The target was a DUF4176 domain-containing protein from Bacillales.

Target sequence: MNEQFQSRSIDKGNDLLPIGTVLKIDGVEPFIMIYGRKQNQVDGDGKMWDYVGCPYPQGHLSTNTNLFFQHEDIAEVVFKGFETEGELAFRKELDRLLATKDV

Starting nanobody, numbered sequentially along the chain: EVQLVESGGGLVQPGGSLRLSCAASGRTSSISVMAWYRQAPGKGRELVAGITVVGIKKYADSVKGRFTISRDNAKNTLYLQMNSLRPEDTAVYYCVAAVGTPSVRSWYRESFYDYWGQGTLVTVSS

Predicted structure:
Amino acid sequence: MNEQFQSRSIDKGNDLLPIGTVLKIDGVEPFIMIYGRKQNQVDGDGKMWDYVGCPYPQGHLSTNTNLFFQHEDIAEVVFKGFETEGELAFRKELDRLLATKDV
Amino acid sequence: EVQLVESGGGLVQPGGSLRLSCAASGRTSSISVMAWYRQAPGKGRELVAGITVVGIKKYADSVKGRFTISRDNAKNTLYLQMNSLRPEDTAVYYCVAAVGTPSVRSWYRESFYDYWGQGTLVTVSS
Repeated sequence: MNEQFQSRSIDKGNDLLPIGTVLKIDGVEPFIMIYGRKQNQVDGDGKMWDYVGCPYPQGHLSTNTNLFFQHEDIAEVVFKGFETEGELAFRKELDRLLATKDV
Repeated sequence: EVQLVESGGGLVQPGGSLRLSCAASGRTSSISVMAWYRQAPGKGRELVAGITVVGIKKYADSVKGRFTISRDNAKNTLYLQMNSLRPEDTAVYYCVAAVGTPSVRSWYRESFYDYWGQGTLVTVSS
């Protein structure tokens, strides 16, 4: 049997993960897909969340499919989203914009 | 204006099974999350499991693999199938419901849940 197709653990690292990343949160079913980053919860206390996700493979269907979480909540990355020069550039721009909002 | 009524508690031997039910009535269309909390004698309340209206589930570490949460949206009924029961599962089990959007932290916050049932006692002993 060809072993090269078995899934492998992916290190989540310390950097913000790309849109489309599929991950596992401990004790949560199903897998969660990232579709938003650095978001405020509408009915929260103004807390900034690293991620908003939706169930995989169902995707985002409504506000009811949302789950907010932080990078530290991620137990395992199952599939890392597509990274282009644009994604990397946007990640830097997002960090810049959020740093200036606190001033 | 949401009422939650639990049933299915009782006395069971270690290794046994129980199925808890919670019937929701009233203005249930705004509910986004239902969950089971429990309180053992002399302890605080703790999350057991939660489920969103779209089937995102959260389990406490102590019950993973033994308990299964499910929801019948047509009947507005929440279930907890409890297998391989242990004496430390002895507690009053509460059905709870919330209208807010969940985060991984909100499942554990008692104040997140707007509605609480009266509780049903589960006793696991020889």

Every structure and outcome described here came from prediction, and none was measured.

The first trial made the edit Y108F in the binder's CDR3 loop, where the tyrosine had no consistent contact with the target. The ranking hardly moved, and the starting design remained the running best. Phenylalanine found no lasting partner either, so the deleted hydroxyl probably had little to do with the interface.

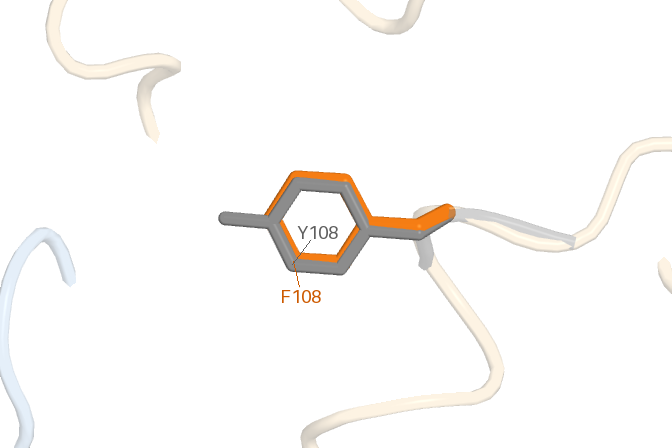
Y108F, with the old side chain gray and the new one orange; target residues, blue in other close-ups, are too distant to appear. These views use one predicted model apiece and draw its polar contacts as dashes; a bond that most other predictions lack is treated as absent in the text.

Trial 2, S103P, replaced a CDR3 serine that rested against the target's W49 and F68. The calculation showed no preference, so serine stayed. Proline kept those aromatic neighbors and added target Q41. Nearby, binder T101 gained a hydrogen bond to the backbone of target T63 but left F68, binder R105 settled against D73, and binder P102 left L67. These gains and losses may have offset each other.

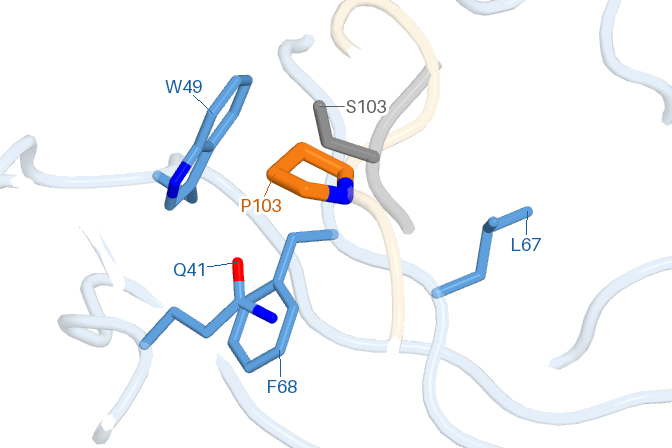
S103P beside target Q41, W49, L67 and F68.

Trial 3 moved one position back with P102A. This proline lay against target L67 and shared a backbone hydrogen bond with target F68. The variant ranked about the same and was not carried forward. Alanine gave up the L67 contact but preserved the hydrogen bond, suggesting that the main chain mattered more here than the proline ring.

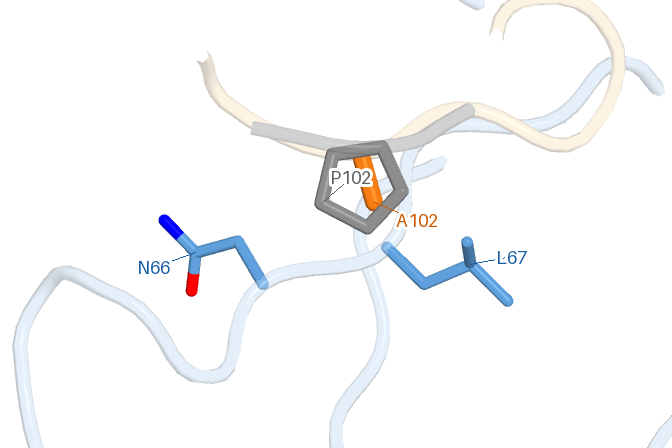
P102A with target N66 and L67.

In trial 4, S32N changed a CDR1 serine that had no regular partner on the target. The edit was favored by the calculation and became part of the running best. Asparagine only grazed target N64, while binder K58 lost contact with target V28 and binder V104 with target L67. A longer polar side chain may suit the neighborhood of N64, but so faint a contact does not really explain the gain.

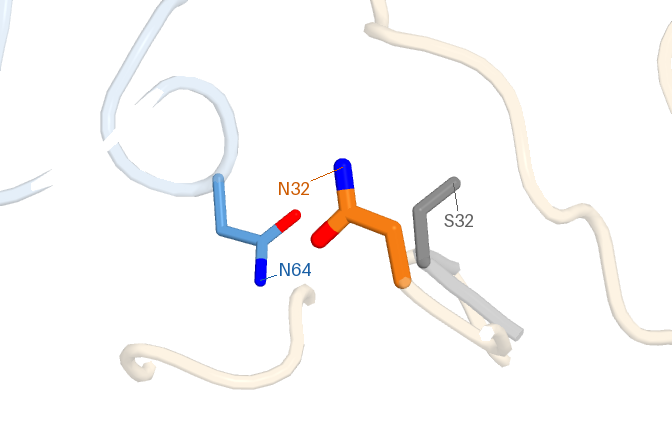
S32N near target N64.

Trial 5, K58G, removed a side chain from CDR2. The lysine had hydrogen-bonded to the backbone of target D26 and lain along G27. The modelled interaction got weaker, and lysine was retained. Glycine merely brushed target G27 and V28, and the hydrogen bond was gone. That loss was the likely cost, perhaps compounded by the extra flexibility glycine gives a backbone.

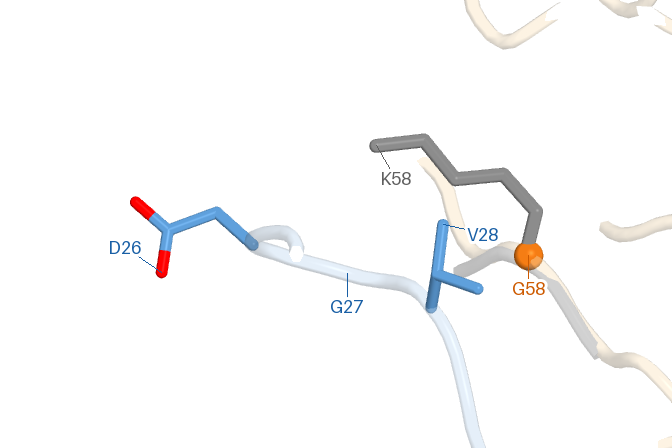
K58G alongside target D26, G27 and V28.

Trial 6 edited the neighboring lysine with K57N. Its contact had been a main-chain hydrogen bond with the backbone of target E29. This variant ranked lower and was set aside. Asparagine kept the bond and also pressed against E29, while binder V54 lost its contact with target N64. One plausible reading is that a positive charge near the acidic E29 helped even without a direct salt bridge.

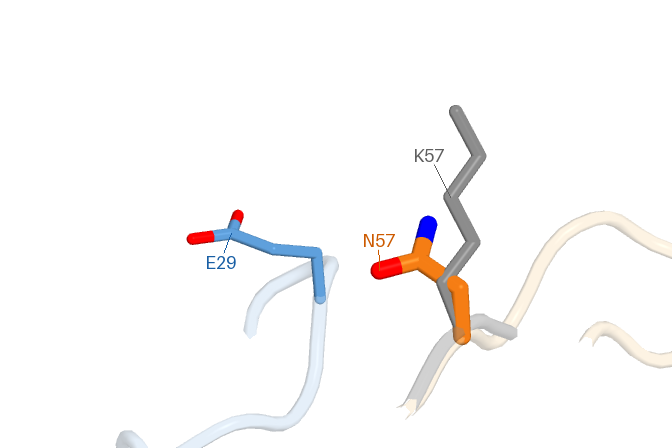
K57N next to target E29.

Trial 7 returned to CDR3 with V104H. The valine nestled among target I25, F69 and D73, and its backbone hydrogen-bonded to that of F68. The edit was predicted to destabilize the complex and was dropped. Histidine held the backbone bond and still met I25 and D73, but no longer F69. A flat, polar ring probably fitted this largely hydrophobic patch less well than a branched aliphatic side chain.

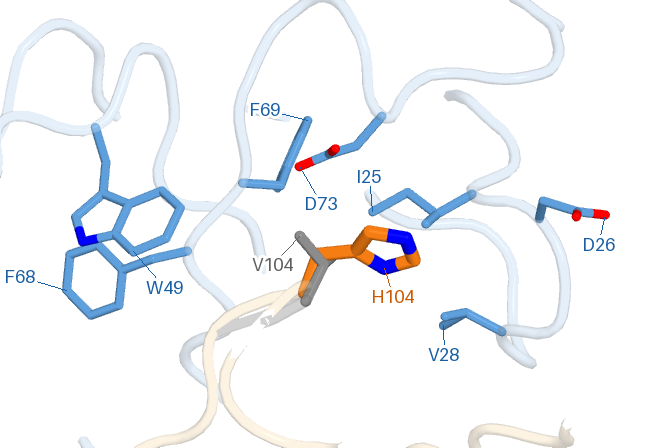
V104H among target residues including I25, F68, F69 and D73.

Trial 8, P102H, revisited the proline that touched target L67 and paired its backbone with F68. The calculation disfavored it, leaving the running best unchanged. Histidine still touched L67, but the backbone hydrogen bond disappeared, as did the contact between binder T101 and target N66. Alanine had kept that bond at no apparent cost, so the bulkier histidine probably pushed the loop out of position.

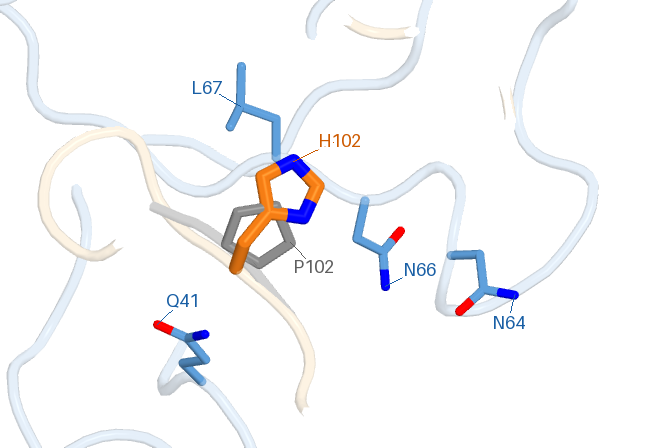
P102H with target Q41, N64, N66 and L67.

In trial 9, S103E put a glutamate where serine sat against target W49 and F68. The modelled interaction weakened, and the edit was discarded. Glutamate kept those contacts, but binder R105 lost its salt bridge to target E72. The added length may have disturbed the loop, or the negative charge may have been unwelcome near an acidic part of the target; this trial could not separate the two.

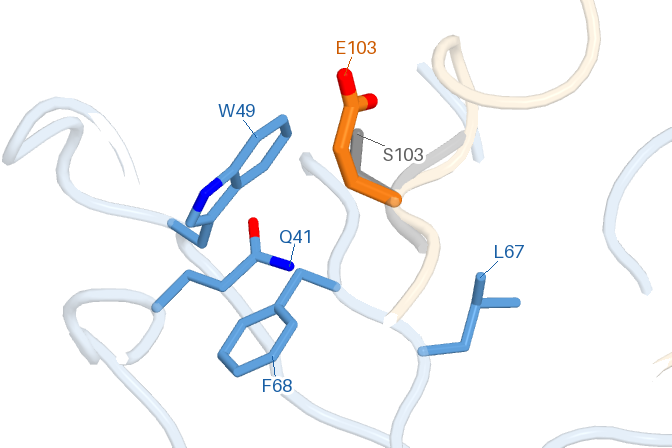
S103E facing target Q41, W49, L67 and F68.

Trial 10, K57H, again replaced the lysine whose backbone paired with target E29. The variant ranked below the running best, so lysine stayed. Like asparagine, histidine preserved the hydrogen bond and added contact with E29, this time with nothing lost elsewhere. The contacts alone did not explain the result, but histidine is mostly uncharged at neutral pH, so both substitutions were consistent with a preference for lysine's positive charge.

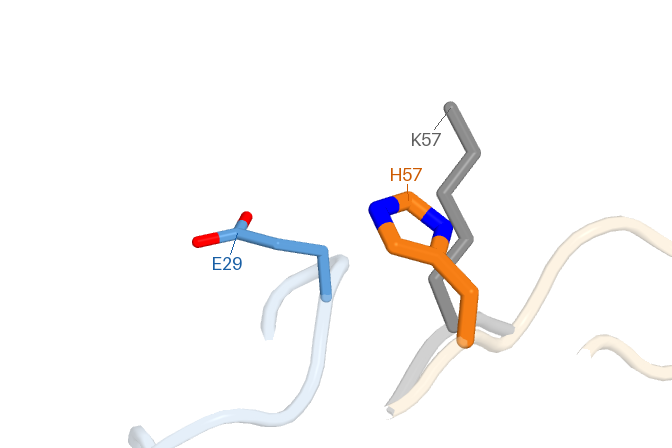
K57H next to target E29.

Trial 11 lengthened a CDR2 side chain with V54L. Valine had fitted against target N64 and T65. The edit was disfavored by the calculation and was not kept. Leucine retained T65 but exchanged N64 for target L61, and binder I56 picked up target I32. The larger residue may have shifted how the loop sat, in a way that the new hydrophobic contacts did not repay.

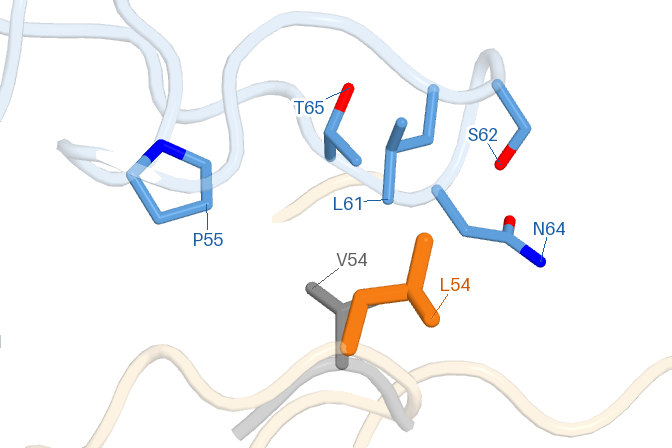
V54L amid target P55, L61, S62, N64 and T65.

Trial 12, S103Q, tried glutamine in place of the serine beside target W49 and F68. It was predicted to destabilize the complex, and serine again remained. Glutamine kept the aromatic contacts and both touched and hydrogen-bonded to target Q41, so the contacts gave no obvious reason for the drop. With compact proline tolerated and both glutamate and neutral glutamine disfavored, length seemed a likelier problem than charge alone.

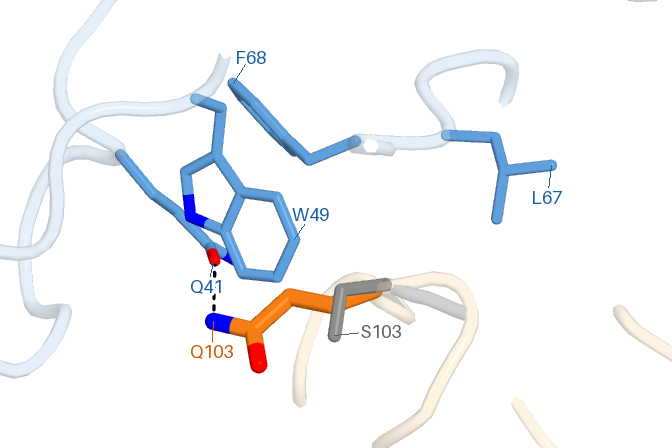
S103Q with target Q41, W49, L67 and F68.

In trial 13, N32L replaced the asparagine adopted in trial 4, which lightly touched target N64. The modelled interaction got weaker, so asparagine was kept. Leucine made the same glancing contact, leaving the difference largely unexplained. The two side chains are broadly similar in shape, which hints that the polar amide suited this edge of the interface better than a hydrocarbon.

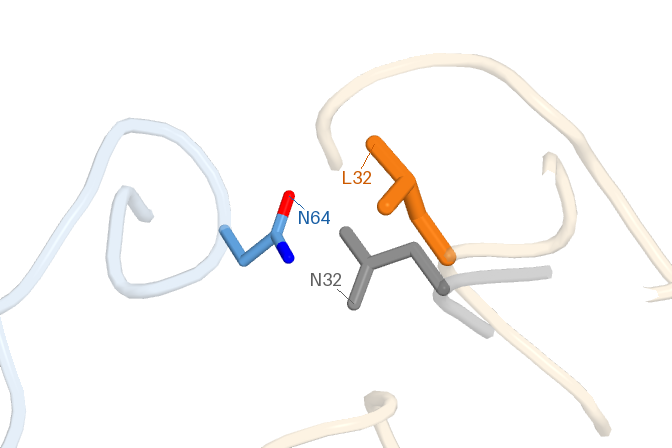
N32L near target N64.

Trial 14, V104I, added a carbon to the valine that met target I25, F69 and D73 and paired its backbone with F68. The ranking was essentially unchanged, and the running best kept valine. Isoleucine reproduced all of these contacts, including the one with F69 that histidine had lost. The site appeared to accept a slightly larger branched hydrophobic residue without rewarding it.

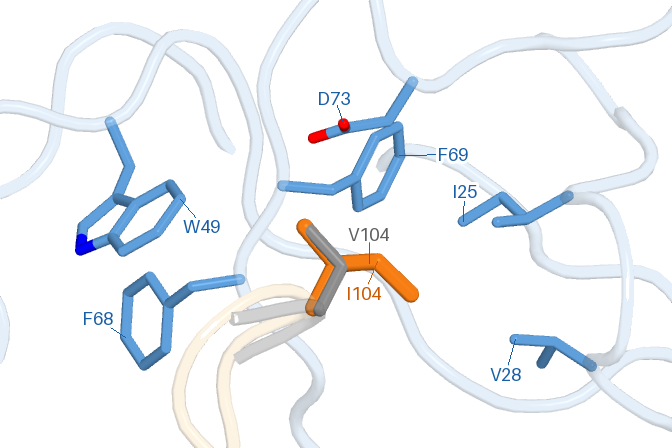
V104I among target I25, V28, W49, F68, F69 and D73.

Trial 15 made the edit R105S in CDR3. The arginine lay against target W49 and formed salt bridges with target E72 and D73. The edit was predicted to stabilize the complex and joined S32N in the running best. Serine only skimmed target K47 and W49, while binder K58 regained its contact with target V28. Exposed salt bridges often contribute little, because charged groups must shed water and long side chains must give up motion to form them. The smaller residue may also have let the binder settle more comfortably.

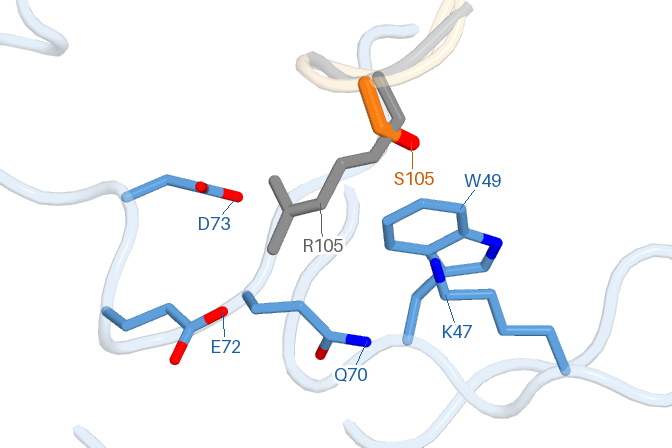
R105S with target K47, W49, Q70, E72 and D73.

In trial 16, T101R replaced a CDR3 threonine tucked against target N66 and F68. The variant ranked far lower and was rejected. Arginine kept F68 but touched N64 instead of N66, and over in CDR2, binder V54 lost target N64 and binder K58 lost target V28. The long, charged side chain probably intruded on the space near V54, unsettling both loops at once.

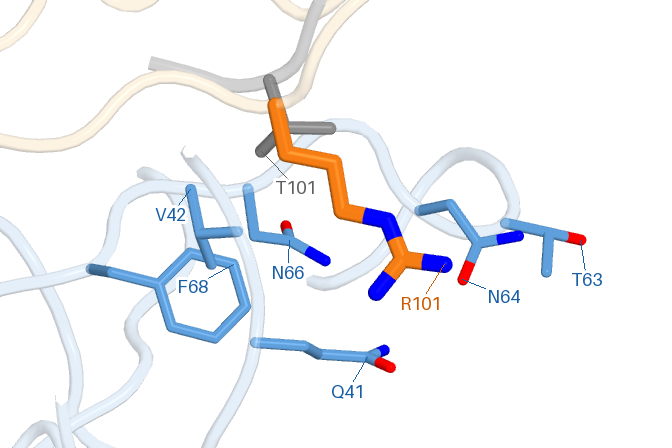
T101R surrounded by target Q41, V42, T63, N64, N66 and F68.

Trial 17, W107F, changed a CDR3 tryptophan that made only marginal contact with target L67. The modelled interaction got stronger, and the edit entered the running best. Phenylalanine touched L67 just as lightly, so direct contacts did not account for the gain. The smaller ring may have been easier to accommodate in the loop's bound shape.

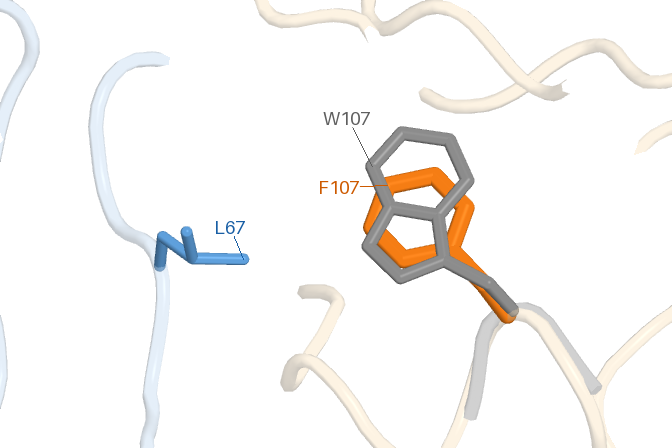
W107F near target L67.

The best design overall carried S32N, R105S and W107F. It ranked far higher than the starting design, and its interface was predicted with confidence.

Final sequence: EVQLVESGGGLVQPGGSLRLSCAASGRTSSINVMAWYRQAPGKGRELVAGITVVGIKKYADSVKGRFTISRDNAKNTLYLQMNSLRPEDTAVYYCVAAVGTPSVSSFYRESFYDYWGQGTLVTVSS

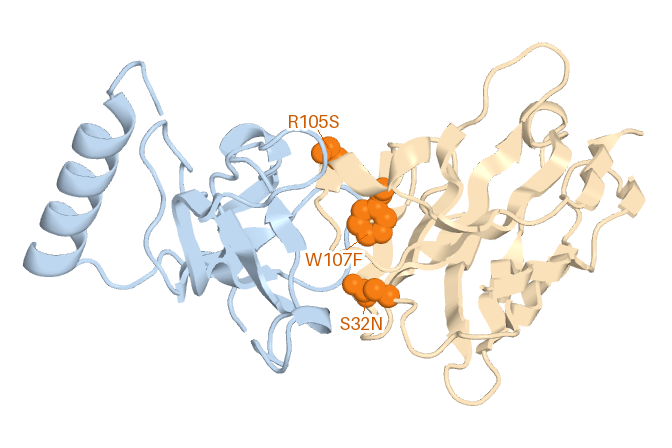
The whole final complex, with the target pale blue, the binder pale orange and the side chains that differ from the start as orange spheres.

Taken together, the predictions favored a binder that paired its backbone with two stretches of the target. In CDR3, P102 and V104 hydrogen-bonded to the main chain of target F68. Compact side chains suited this segment: threonine at 101, proline or alanine at 102, and serine or proline at 103, followed by valine or isoleucine at 104 against target I25 and F69. In CDR2, K57, K58 and Y59 bonded to the target backbone from D26 to E29, with lysine preferred at 57 and 58, and valine was preferred at 54 beside target N64 and T65. Binder V53 and I56 added packing and binder K64 formed a salt bridge with target D26, though these, like Y59, were never varied.

At the rim, the calculation favored asparagine at binder position 32, serine at 105 and phenylalanine at 107, although none made much contact. It disfavored long or bulky residues at 101 to 103, above all arginine at 101, along with histidine at 104, leucine at 32 or 54, and the tested replacements of either CDR2 lysine. Preserving the close fit of the two loops appeared to count for more in these predictions than adding side-chain contacts.